Side-chain swaps in a minibinder against phosphoglycerate mutase

A methionine on a surface helix of phosphoglycerate mutase from Bacillota gave this site its character: a flexible, greasy side chain among glutamines and charged residues. The binder facing it was a helical miniprotein of 66 residues.

Target sequence: MKLYIVRHGQTDYNIDNKVCGISDVELTSLGKQQAKMASEQLKDISLDMIFASPLQRAHETAKIINENHQLEIKIDSRIQEINFGKFEGIVNNEEFQYYKQNHGLHYPGGESLFQVVHRVYSFLEELENKYPDKNILVVCHGGIVRVIHSYFHDMTNEELMTWLPENCCIQSYEK

Starting binder: SEAARNAEARRLNKELNALDEQIIAIKMQLQDDDEMSDGDRVAARRRVAELEREKQIVRNQIRALQ

Here is the predicted structure of the unmutated complex.
């Protein structure tokens, strides 16, 4: 299995430094341009499958990339962004950072990192079992990209908190 | 203060957005302009590299506020 991971294009919450989890915000004009550039980078890669988060910023990024591939986009809620609960749409603050640093805590009204790992690892294990010889694109979110990275590589606590690829940057993994 | 850090983070994110707009405009030109000379292509790639370095500085400044 060869896996290509893309974080969705820019949204207004990214510009405004707002916590963005399950809030269904749209791509900016720059976000759409970033997706077009990723589409060109992927155009010569023979993809077999495309999965996307149900959130519109990820689904639209996948649709733009798919212009060069013409595949079915499979929606999977296990790669949806972290539910940050009460912090959704709030400017990043010290209280949010406290919960982010304490991986065993649930964001109030939301998920814990362990719940996110459970659903993302379940998705990745299913891909490995069902599609061992496929080239797969997954379009998802910053929190999910970190969790996916942790499936393939050891990460320190600091890396897990701070490592974040840019919008529409392509990560690749082989198994 | 938290308010001062948030105001600075927002300012830096706007600067980051402006850099990204410049970078992507040049990258799209490199991709789409069949009539660009080899010299102009070298200059454009050099410009992107300069902007990417500036962008990394801004990203590090945002990271330091967290």
């Amino acid at each position: 299995m060869k896996l290509y991971i893309v974080r969705h294009g820019q949204t207004d919450y990214n510009i405004d430094n707002k916590v963005c989890g399950i809030s269904d915000v749209e791509l900016t004009s720059l976000g759409k341009q970033q997706a077009k550039m990723a589409s060109e980078q992927l155009k010569d890669i023979s993809l077999d499958m495309i999965f996307a988060s149900p959130l519109q910023r990820a689904h639209e990024t996948a649709k733009i990339i798919n212009e060069n591939h013409q595949l079915e986009i499979k929606i999977d809620s296990r790669i949806q962004e972290i539910n940050f609960g009460k912090f959704e749409g709030i400017v990043n603050n010290e209280e949010f950072q406290y919960y982010k640093q304490n991986h065993g805590l649930h964001y109030p009204g939301g998920e814990s990192l362990f719940q996110v790992v459970h659903r993302v690892y379940s998705f990745l294990e299913e891909l490995e079992n069902k599609y061992p010889d496929k080239n797969i694109l997954v379009v998802c979110h910053g929190g999910i990209v970190r969790v996916i990275h942790s499936y393939f590589h050891d990460m320190t606590n600091e890396e897990l908190m701070t490592w974040l690829p840019e919008n529409c940057c392509i990560q690749s993994y082989e198994k | 203060s938290e308010a001062a850090r948030n105001a600075e983070a927002r300012r830096l994110n706007k600067e980051l957005n402006a850099l990204d707009e410049q970078i992507i405009a040049i990258k799209m030109q490199l991709q789409d302009d069949d009539e660009m000379s080899d010299g102009d292509r070298v200059a454009a790639r050099r410009r992107v590299a300069e902007l990417e370095r500036e962008k990394q500085i801004v990203r590090n400044q945002i990271r330091a506020l967290q």

Nothing here was measured, so take both the structures and the effects on binding as a computer model's informed guesses.

The methionine was target M37. The binder's first helix placed I24 and K27 against it and stretched past target L30 and I15 to target N93 and E94. The second helix reached target E166 through K55 and R59. Each design was made from the best one so far, which I call the template, and compared with it.

Introducing K to R at position 55 left the binder's predicted affinity about unchanged. Lysine had formed a salt bridge from the second helix to target E166, and arginine did the same, so either positive side chain seemed adequate. Binder D20 and E52 no longer sat near the like charge of target E166, but that brought no clear benefit, and the template kept its lysine.

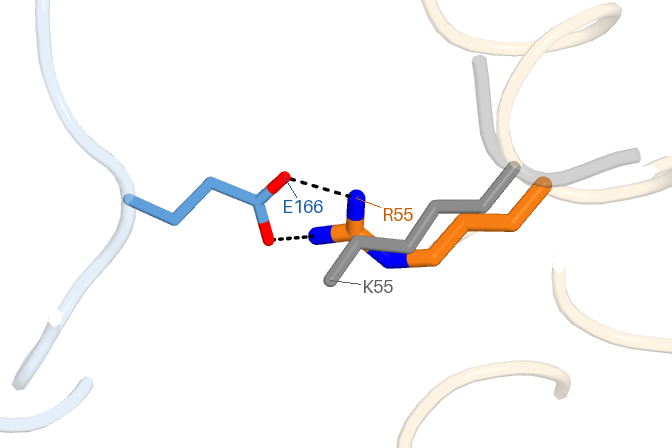
K to R at position 55 beside target E166, with the old side chain in gray, the new one in orange and the target residue in blue. Dashes in these pictures mark polar contacts in a single prediction; the text counts only contacts that most of the models share.

Swapped into the template together, E to V at position 2 and K to E at position 14 impaired predicted binding. At the start of the first helix, E2 had rested against target N93 and hydrogen bonded to the backbone of target E94, while K14 only grazed target I15. The variant could not be placed reliably on the target and was dropped. A valine side chain cannot make that hydrogen bond, but either swap could have been responsible.

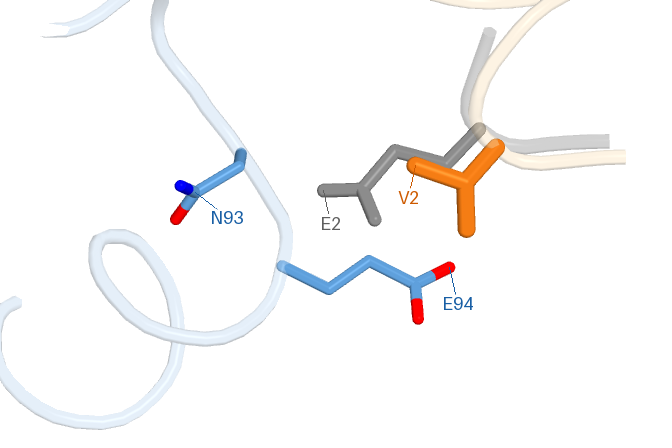
E to V at position 2, with target N93 and E94.

With E to D at position 21, the binder's modelled engagement with the target faded sharply. E21, partway along the first helix, had leaned on target L30, and no trustworthy arrangement emerged with aspartate. The charge was the same and the side chain only one methylene shorter, which suggested that reach or nonpolar surface mattered here. Aspartate is also less comfortable in a helix. E21 stayed.

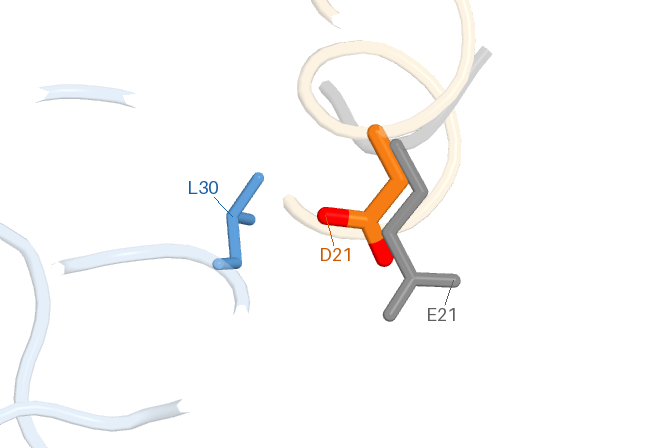
E to D at position 21 near target L30, with the variant overlaid on the template's pose.

What T in place of N at position 13 did to computed binding was reduce it. The asparagine had made only glancing contact with target N14, I15 and N17, and the variant's placement was uncertain, so the contacts explained little. Threonine branches close to the backbone and may have suited the first helix poorly. The swap was not kept.

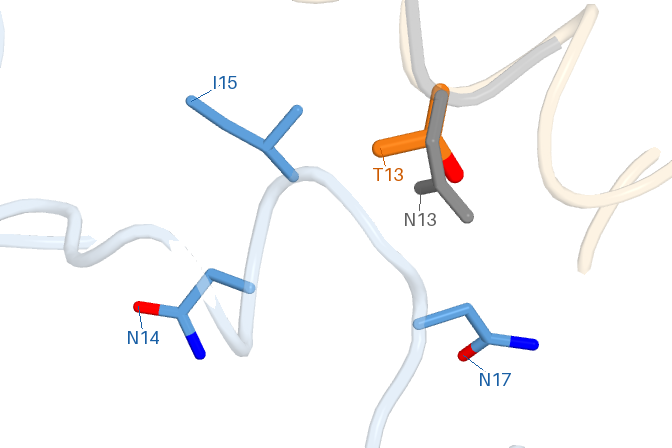
N to T at position 13, with target N14, I15 and N17.

Taken alone, R to K at position 10 gave a design predicted to bind about as tightly as the template. Arginine had brushed target I15 and D16 from the first helix, and lysine brushed only D16. A positive charge remained near that aspartate, which probably explained why so little changed. The template retained R10.

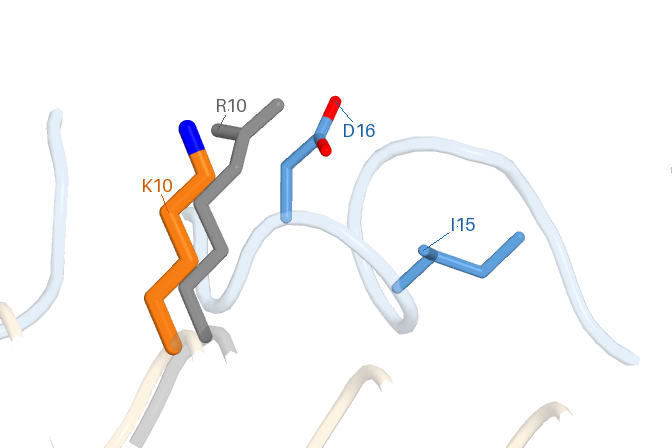
R to K at position 10, with target I15 and D16.

Put simply, E to K at position 2 made the binder stick less tightly in the prediction. Binder E2 had been close to the negative charge of target E94, so lysine might have looked attractive, yet it yielded no dependable binding pose. My reading is that glutamate's backbone hydrogen bond and its fit against target N93 outweighed the repulsion. E2 remained.

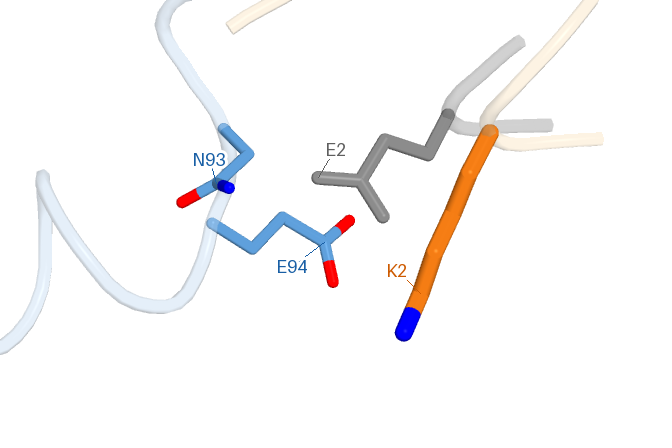
E to K at position 2, with target N93 and E94.

Introducing N to H at position 13 along with N to Q at position 17 left the expected affinity roughly where it was. Histidine settled against target I15 and N17 and hydrogen bonded to the latter. One turn along, glutamine still touched target I15 but lost the hydrogen bond that binder N17 had made to target Q10. Binder K27 also came away from target M37. Gains and losses may have cancelled, and neither swap was carried forward.

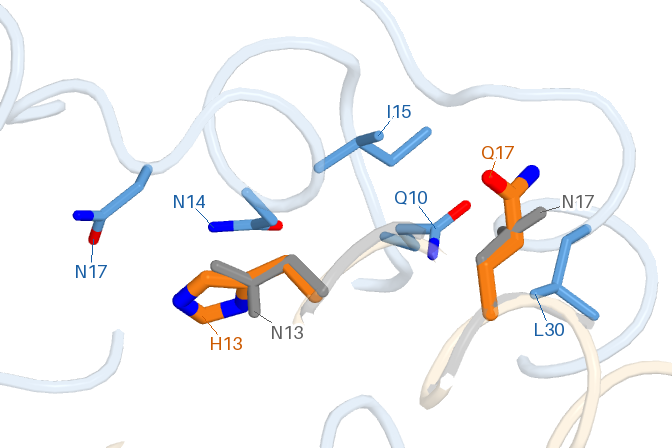
N to H at position 13 and N to Q at position 17, with target Q10, N14, I15, N17 and L30.

Placed in the template together, D to Y at position 20 and I to N at position 24 severely impaired modelled binding. D20 had sat near the like charge of target E166, and I24 had nestled among target L30, Q33, Q34 and M37. No convincing complex was found, and the pair was discarded. Putting a polar amide in that packed spot was a plausible cause, although the bulky tyrosine could also have contributed.

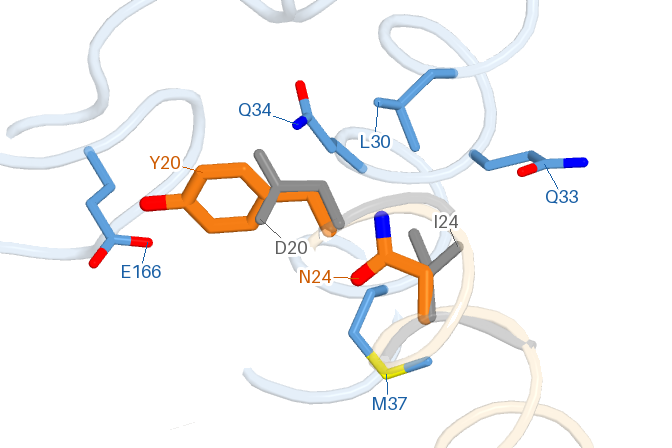
D to Y at position 20 and I to N at position 24, overlaid on the template's pose, with target L30, Q33, Q34, M37 and E166.

With A to I at position 9, predicted engagement with the target intensified. Alanine had scarcely reached target N17, a loop residue, whereas isoleucine lay against it. A turn further along the first helix, binder N13 gained a hydrogen bond to the backbone of target I15. The larger side chain probably filled a gap and steadied this stretch. This design became the template.

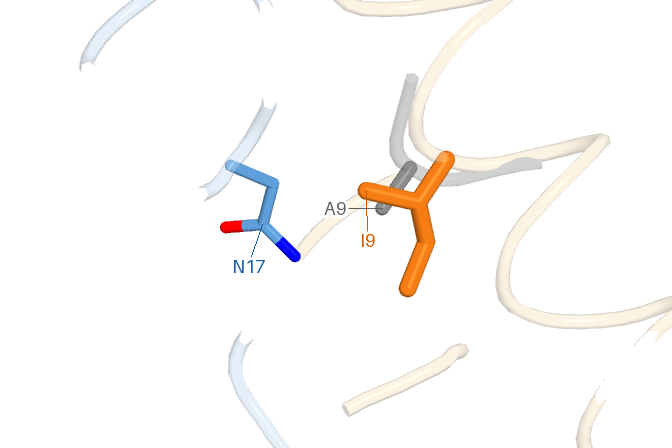
A to I at position 9, with target N17.

The computed effect of Q to I at position 31 was to improve binding. In the template, this glutamine near the end of the first helix lay against target M37 and E40, and isoleucine kept the same partners. A nonpolar side chain presumably matched the methionine and the glutamate's carbon stem better. At the helix's other end, binder E2 recovered its starting contacts with target N93 and the E94 backbone. I31 joined the template.

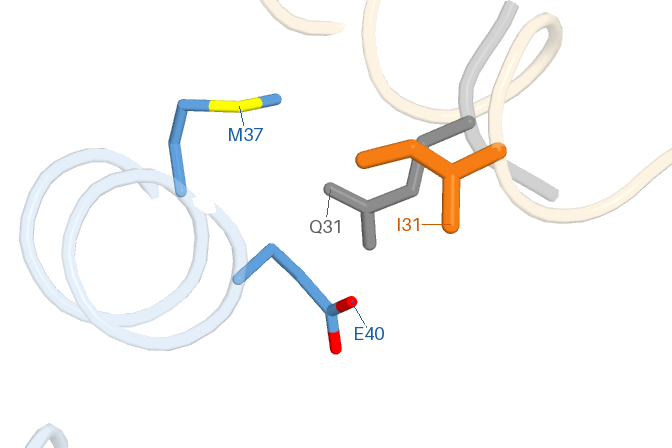
Q to I at position 31, with target M37 and E40.

On its own, I to N at position 24 was predicted to bind far less tightly than the template. Isoleucine had pressed against target Q33, Q34 and M37, while asparagine only skimmed those residues and target L30. This swap therefore needed no accompanying tyrosine to do heavy damage. The likely reason was that an amide costs more to take out of water and returned little packing here. I24 stayed.

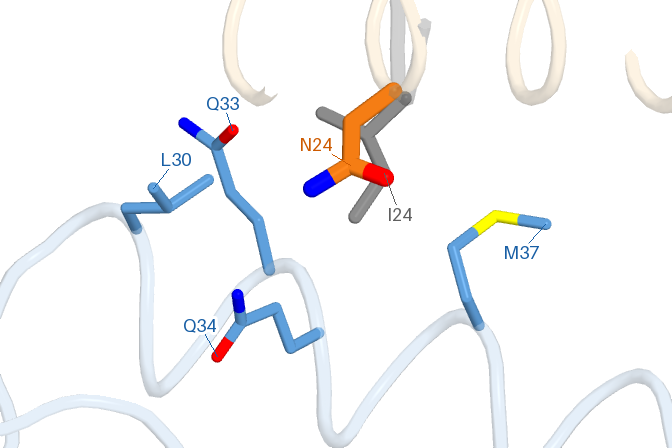
I to N at position 24, with target L30, Q33, Q34 and M37.

In short, L to H at position 16 plus D to H at position 32 made the modelled binder stick more tightly. Neither original residue had held a consistent contact with the target. H16 now hydrogen bonded to target E166, and H32 to target E40. Binder N13 also gained a hydrogen bond to the backbone of target N14, binder D20 gained one to target Q34, and binder N17 met target L30. Hydrogen bond donors plausibly suited the target's glutamates, but the credit could not be divided. Both histidines were kept.

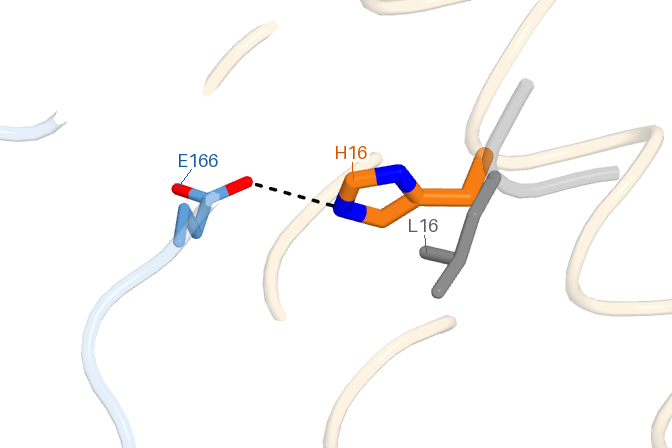
L to H at position 16, with target E166.

Introducing D to E at position 20 and R to M at position 63 increased the predicted affinity. Glutamate preserved the hydrogen bond to target Q34, reached target L30 and no longer sat close to target E166. On the second helix, methionine lightly touched target T162, where arginine had made no lasting contact. Binder R59, however, lost a salt bridge it had by then formed with target E166 and came near the like charge of target R7. The added packing may have outweighed that cost, and the swaps entered the template as a pair.

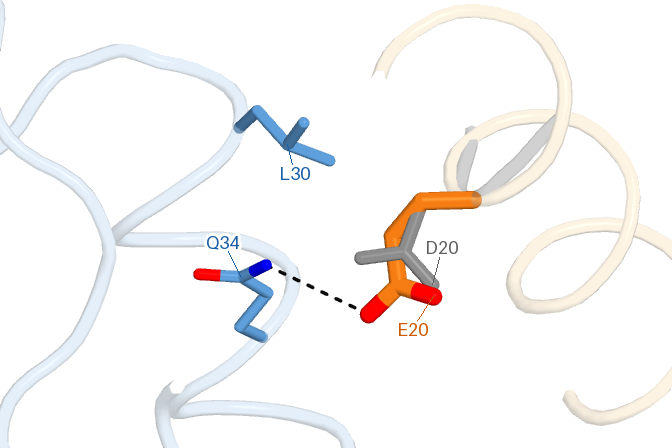
D to E at position 20, with target L30 and Q34.

Swapped into the template, I to T at position 9 and E to I at position 21 did not appreciably alter computed binding. Threonine still lay against target N17, and isoleucine took over glutamate's contact with target L30. Binder R59 regained its salt bridge to target E166, and binder Q66 moved its hydrogen bond from target N17 to target N92. Unless the swaps offset each other, position 21 seemed to need packing surface more than charge, consistent with the aspartate result. The template kept I9 and E21.

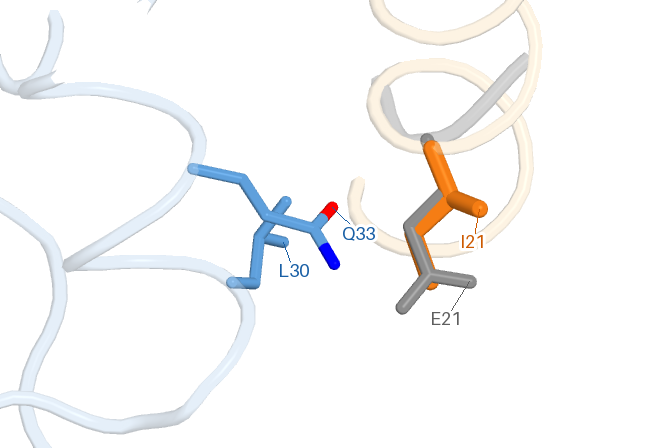
E to I at position 21, with target L30 and Q33.

With N to G at position 17, the binder's expected engagement grew stronger. Asparagine had hydrogen bonded to target Q10 and rested on target L30, and glycine hardly reached either. Binder K14 now lay against target I15, and binder R59 left the vicinity of target R7. Binder E20 shifted its packing from target L30 to Q34 and came near target E166, while binder I31 lost touch with target M37. Removing the side chain may have let the helix seat better, though these mixed changes offered no clear explanation. G17 was kept.

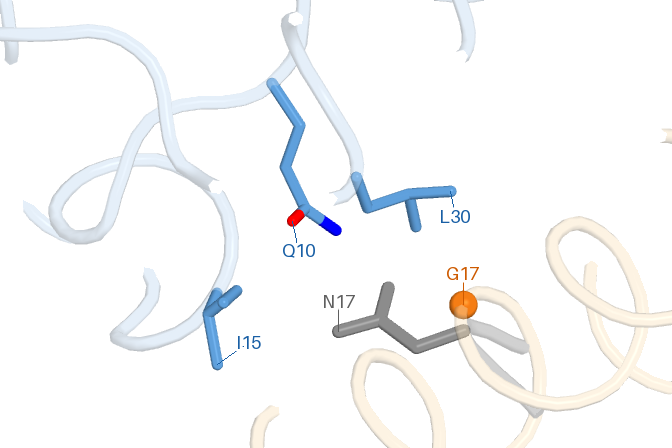
N to G at position 17, with target Q10, I15 and L30.

That design was the best overall and was predicted to bind far better than the start, with a confidently modelled interface. It carried I9, H16, G17, E20, I31, H32 and M63.

Final binder: SEAARNAEIRRLNKEHGALEEQIIAIKMQLIHDDEMSDGDRVAARRRVAELEREKQIVRNQIMALQ

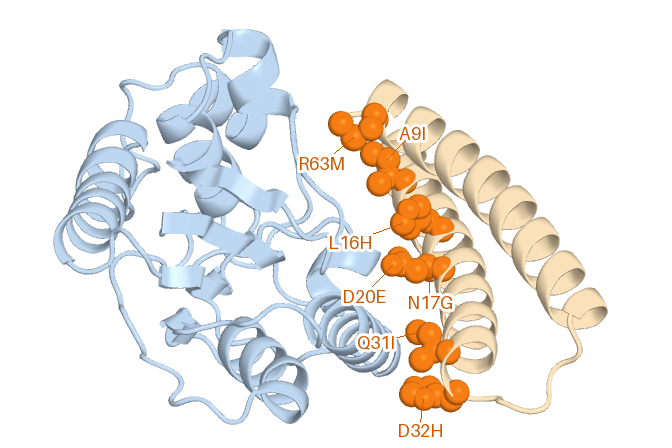
The whole final complex, with the target in pale blue, the binder in pale orange and the side chains that differ from the start as orange spheres.

For this target, the predictions favored nonpolar side chains along the helix bearing M37. Binder I24 had the clearest support, with K27 and M28 also against the methionine and I31 beside target E40. They favored something larger than alanine at position 9, enough side chain at position 21 to meet target L30 or Q33, and glycine at position 17, at least in the later template.

Around that packing, the preferred polar residues were E2 for the backbone of target E94, N13 for the backbone of target N14 and I15, and positive side chains at positions 55 and 59 for target E166. Histidines at positions 16 and 32, facing target glutamates, were supported only as a pair, as were E20 and M63. The predictions argued against lysine at position 2 and threonine at position 13, and most strongly against aspartate at position 21 and asparagine at position 24.